Interviewer: A tyrosine sits between the two cysteines of the active-site motif of our target, a bacterial glutaredoxin. The target's sequence is: MKKVIIYSTRICPYCMRAKNFLDKKEIPYEDIMVDENPDQLQIMMEKSKRQSVPQIFIGDYHIGGFDDLVEHDMDGKLDDLLKG

The starting minibinder, 94 residues long, is: SKSNKEKLVESIEELAEEYPEKVRKKIRKIAEKIEKVDTDDATELFEAVTELIDKTFEELENGEDGDLSDEEKDALLEALNKIANIGLQLLLQQ

A model of the two together, with the target as the first chain:
Amino acid sequence: MKKVIIYSTRICPYCMRAKNFLDKKEIPYEDIMVDENPDQLQIMMEKSKRQSVPQIFIGDYHIGGFDDLVEHDMDGKLDDLLKG
Amino acid sequence: SKSNKEKLVESIEELAEEYPEKVRKKIRKIAEKIEKVDTDDATELFEAVTELIDKTFEELENGEDGDLSDEEKDALLEALNKIANIGLQLLLQQ
Repeated sequence: MKKVIIYSTRICPYCMRAKNFLDKKEIPYEDIMVDENPDQLQIMMEKSKRQSVPQIFIGDYHIGGFDDLVEHDMDGKLDDLLKG
Repeated sequence: SKSNKEKLVESIEELAEEYPEKVRKKIRKIAEKIEKVDTDDATELFEAVTELIDKTFEELENGEDGDLSDEEKDALLEALNKIANIGLQLLLQQ
């Protein structure tokens, strides 16, 4: 299974929804809080070309934010990305 | 040059104008509370914004906002997330 990473802040409603979504699907993820780690904020911006949270990755693939996560799941793409 | 608080409040108030009255009022209340915080430190202002978002988000999730339609609840959630990102942008300027 590919590693799932969420770049988040401590309190960010779409970040919380993304985590709850993954928790309900029993998909493990690493949560990187960029408000506590400025180096990780820079990495997020370089990898995603975005300055906003959440940003969600499966392996090297950039999902996007919460709406993108739900959209990938609705399209049946999420399981395939996790398997690689 | 504008202070950190002025930038933050101005951005939140500008955001509020994009939303219907009931959501706009909740967004403006956040801005009003930020104006009363006695600091201009970006990290401390970010923490204050975070606390206000948390309180408002908990009220939304618990149904304690009472009067909002489903569409207004979705709009408020979107607005709160944009406010979180406005706060994050303040940290980026450090």

How is each mutant judged?

Designer: Against the running best. Every structure and outcome comes from computational prediction, and none is measured.

Interviewer: Would binder edit I53V make a stronger or a weaker candidate?

Designer: Neither; it is predicted to be equivalent. On binder helix 3, I53 touches target I11 and P13. The shorter valine keeps only P13, at no apparent cost.

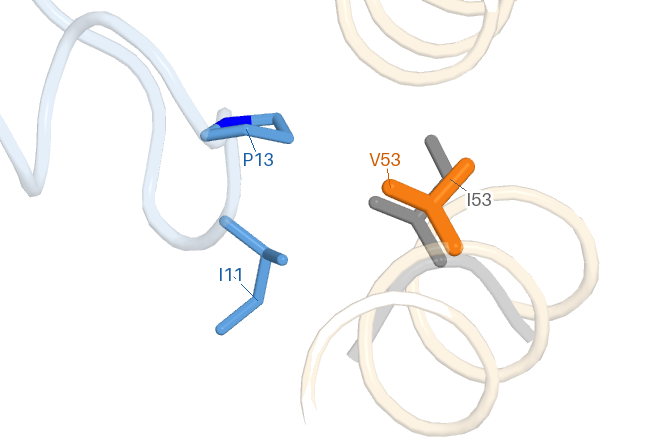
I53V beside target I11 and P13, with the old side chain gray, the new one orange and target residues blue. Each close-up shows one of several predicted models, with close polar atoms joined by dashes; the text counts only contacts that most of the models share.

Interviewer: What's the binding outcome of F57P?

Designer: No meaningful predicted shift. Binder F57, also on helix 3, rests against target P13 and M16. Proline gives up both, suggesting the ring contributes little overall.

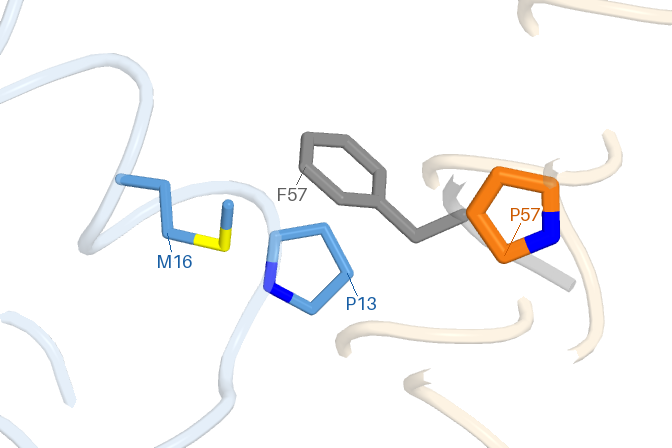
F57P beside target P13 and M16.

Interviewer: True or false: N81F strengthens binding.

Designer: False; predicted binding gets far weaker. On binder helix 4, N81 touches target P13 and Y14 and hydrogen-bonds to the Y14 backbone. Phenylalanine's side chain cannot make that bond, a plausible cause, though the mutant has no reliable placement to inspect.

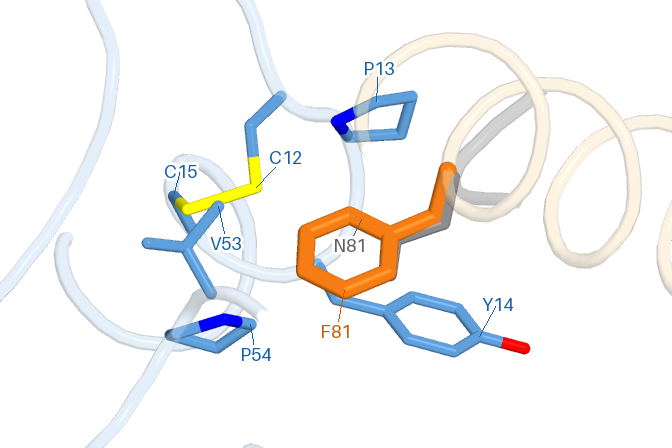
N81F laid onto the earlier design's pose, near target P13, Y14 and V53.

Interviewer: What does E47Y/D54H do to affinity?

Designer: Reduces it, in the prediction. On helix 3, binder E47 forms a salt bridge with target R10, and binder D54 touches target I11. Losing the charge pair may be responsible, but the edits come together and the new pose is uncertain.

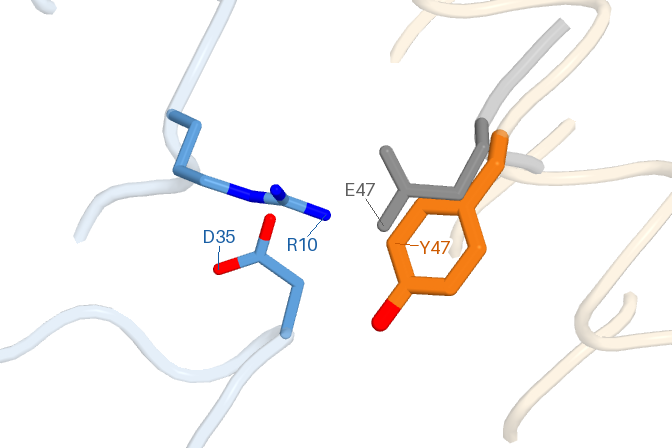
E47Y beside target R10 and D35.

Interviewer: Classify D74E/A84N as affinity-enhancing, affinity-reducing or neutral.

Designer: Strongly enhancing, as modelled, and it becomes the running best. Both edits are on helix 4. Binder D74 has no lasting contact, whereas the longer glutamate reaches target R17 for a salt bridge. A84N trades contact with target C12 for a hydrogen bond to T9. Elsewhere, binder E78 and L92 gain target Y14 and Q51 respectively, while binder I53 loses target P13. This comparison cannot divide the credit between the edits.

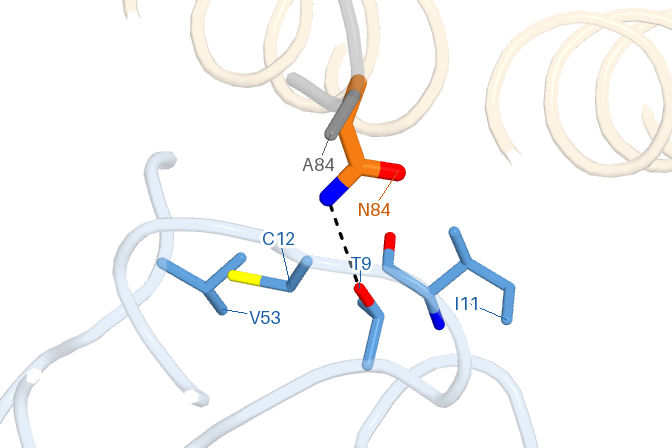
A84N beside target T9, I11, C12 and V53.

Interviewer: Would D54E make that design stronger or weaker?

Designer: Neither, the prediction suggests. Both acids lie against target I11, and the extra length finds no new partner.

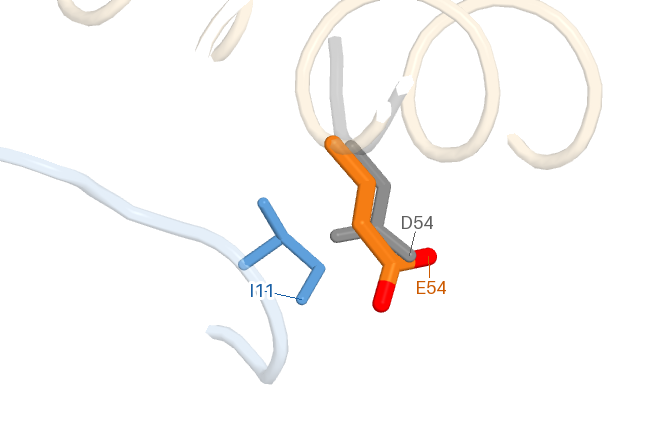
D54E beside target I11.

Interviewer: What's the binding outcome of D54W?

Designer: No real computed shift. Tryptophan touches target I11 just as aspartate does, so this contact seems to depend little on charge or size.

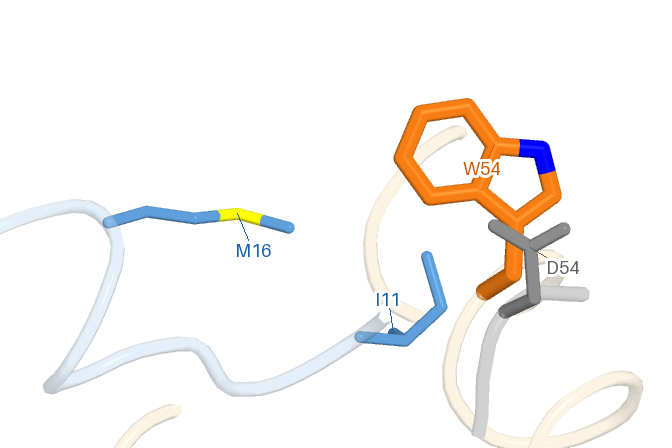
D54W beside target I11 and M16.

Interviewer: True or false: E74S strengthens binding.

Designer: False; modelled binding weakens. Short, uncharged serine loses the salt bridge to target R17. This single edit supports a contribution from binder E74 itself, probably through both reach and charge.

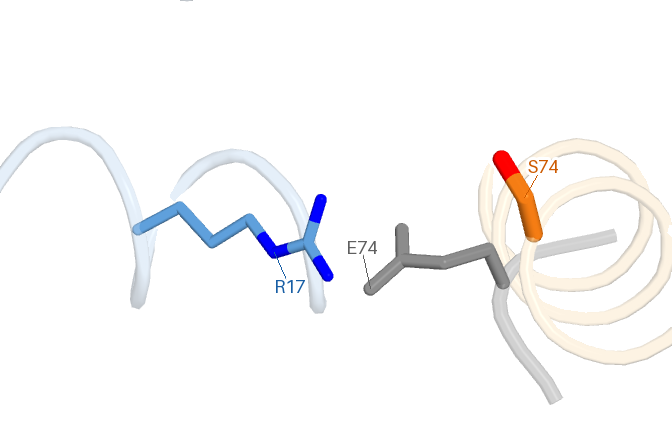
E74S beside target R17.

Interviewer: What does F57M do to affinity?

Designer: Raises predicted affinity greatly, so it joins the running best. Binder F57 by now touches only target M16, while methionine meets both P13 and M16. Binder Q89 also gains contact with target Q51, hydrogen-bonding to its backbone and side chain. A flexible chain may fit here better than the rigid ring, consistent with proline replacing that ring harmlessly earlier.

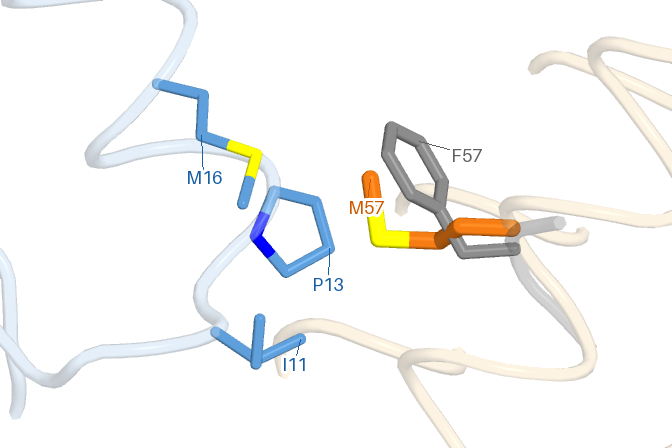
F57M beside target I11, P13 and M16.

Interviewer: Classify D54E on this new background.

Designer: Neutral, by prediction. The contact with target I11 persists. Binder Q89 loses its hydrogen bond to the side chain of target Q51 without an evident penalty.

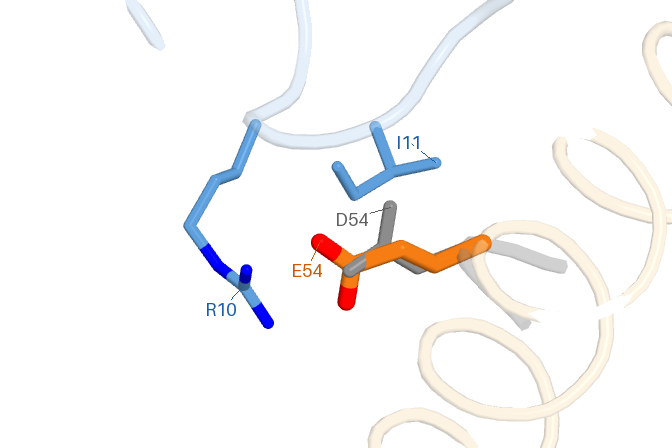
D54E beside target R10 and I11.

Interviewer: Would F46Y be a stronger or a weaker candidate?

Designer: Neither; it is modelled as equivalent. Binder F46, on helix 3, leans on target D35. Tyrosine keeps that contact and adds a hydrogen bond, which may merely replace one with water.

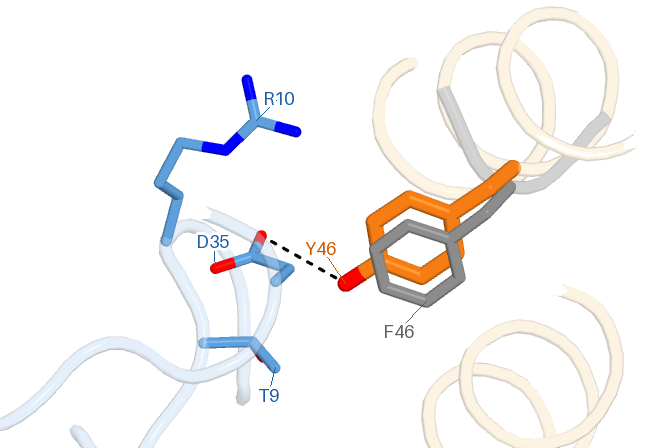
F46Y beside target T9, R10 and D35.

Interviewer: What's the binding outcome of L92A?

Designer: A predicted improvement, carried into the running best. Near the end of helix 4, binder L92 touches target L41, M45 and Q51. Alanine keeps the first two, and binder Q89 loses both hydrogen bonds to target Q51. The contacts don't explain the gain, though a smaller residue may sit more comfortably against the target helix.

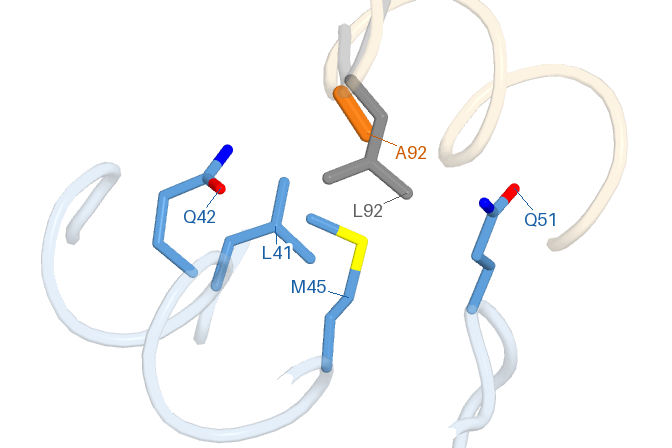
L92A beside target L41, Q42, M45 and Q51.

Interviewer: True or false: F46Y now strengthens binding.

Designer: False; expected binding is essentially unchanged. Tyrosine again adds a hydrogen bond to target D35. Binder L88 also reaches that aspartate, while binder A92 loses target M45.

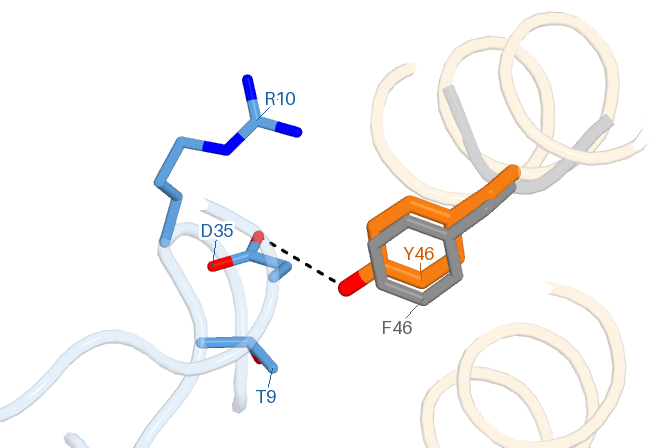
F46Y near target T9, R10 and D35.

Interviewer: What does M57W/L88M do to affinity?

Designer: Reduces it, as computed. In the running best, binder M57 touches only target P13, whereas tryptophan spreads across I11, C12, P13 and M16. On helix 4, binder L88 nestles among target T9, V34, L41 and V53, and methionine there loses L41. Binder L77 gains target P13, but binder N81 loses it, and binder A92 loses target L41. Either edit could be responsible; broader contact at one position does not ensure a better interface.

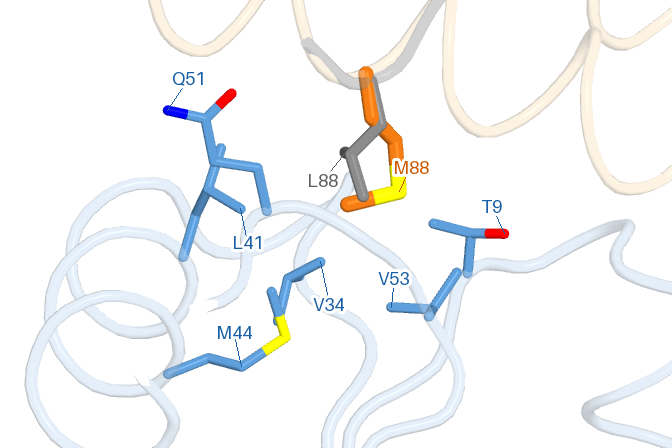
L88M beside target T9, V34, L41 and V53.

Interviewer: Is A92T enhancing, reducing or neutral?

Designer: Neutral in the prediction. Threonine retains alanine's contacts with target L41 and M45, and is apparently still small enough.

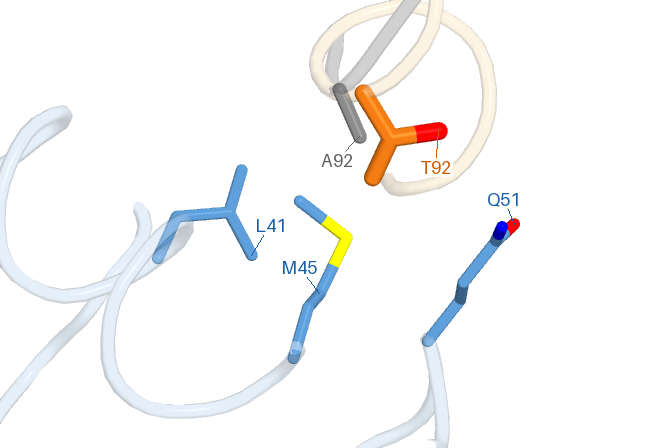
A92T beside target L41, M45 and Q51.

Interviewer: Would N81I be a stronger or a weaker candidate?

Designer: Far weaker, as predicted, with no dependable pose. Isoleucine is close to asparagine in size, but its side chain cannot hydrogen-bond to the backbone of target Y14. Together with N81F, that points to lost polar chemistry more than bulk alone.

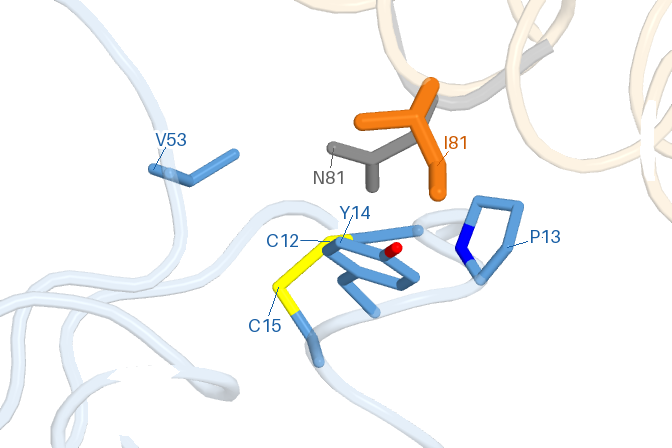
N81I beside target P13, Y14 and V53.

Interviewer: What's the binding outcome of A92Y?

Designer: A predicted reduction. Tyrosine keeps target L41 but loses M45, although binder I53 regains target P13. With alanine and threonine ahead of leucine and tyrosine, limited room is a reasonable inference.

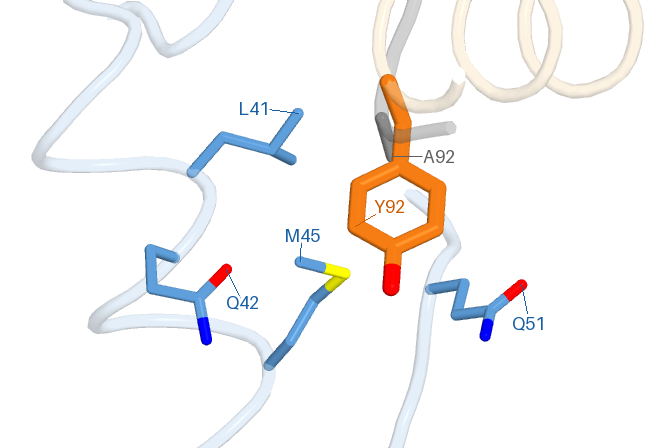
A92Y beside target L41, Q42, M45 and Q51.

Interviewer: True or false: F46N/D54A strengthens binding.

Designer: False; computed binding weakens. Binder N46 loses the ring's contact with target D35, while binder A54 still touches target I11. Binder A92 also loses target L41. The earlier tolerance at position 54 makes F46N the likelier cause, but neither edit is isolated.

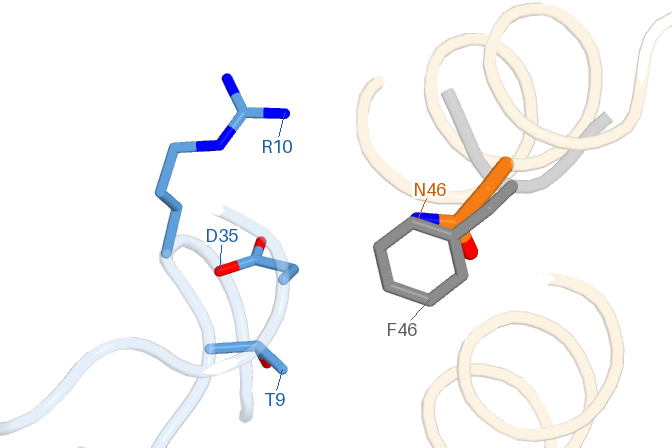
F46N beside target T9, R10 and D35.

Interviewer: What does N84I do to affinity?

Designer: Leaves predicted affinity alone. Isoleucine rests against target T9 in place of hydrogen-bonding to it. Binder L77 gains target P13, binder N81 gains a hydrogen bond to the target V53 backbone, and binder A92 loses target L41. The bond to T9 therefore looks replaceable.

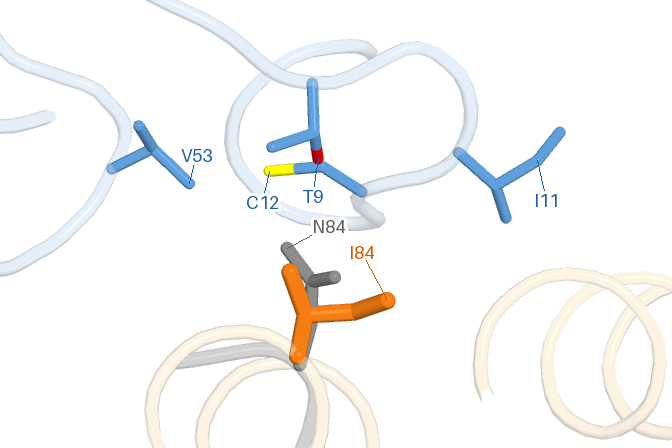
N84I beside target T9, I11, C12 and V53.

Interviewer: Which design ranks best overall?

Designer: The one carrying F57M/D74E/A84N/L92A, predicted to bind far better than the start, with a confidently modelled interface: SKSNKEKLVESIEELAEEYPEKVRKKIRKIAEKIEKVDTDDATELFEAVTELIDKTMEELENGEDGDLSDEEKEALLEALNKINNIGLQLLAQQ

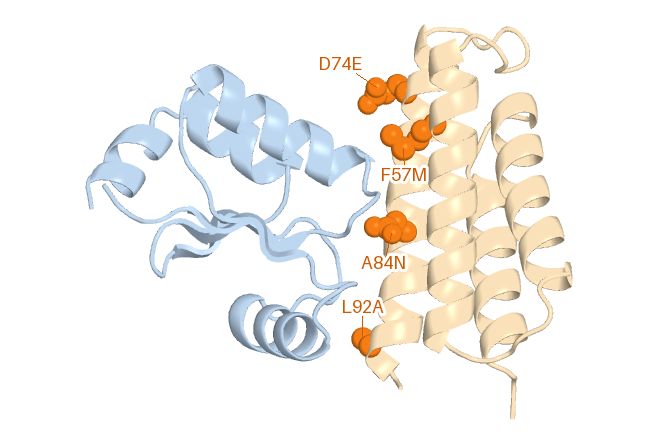
The final complex, with the target pale blue, the binder pale orange and the side chains of F57M/D74E/A84N/L92A as orange spheres.

Interviewer: What does this target want from a binder?

Designer: On helix 4, the predictions favor asparagine at 81 to bond with the target Y14 backbone, glutamate at 74 to reach target R17, and a small residue at 92 against target L41 and M45. Position 84 accepts asparagine or isoleucine beside target T9. Binder N85 bonds to the target V53 backbone and binder L88 fills a largely hydrophobic patch, though neither is varied alone.

On helix 3, they favor methionine at 57 against target P13 and, more tentatively, an aromatic ring at 46 by target D35 and an acid at 47 facing target R10. Position 54 tolerates varied side chains, and 53 accepts valine. Above all, the predictions argue against hydrophobic replacements for binder N81, and also against bulk at 92 or losing the salt bridge at 74.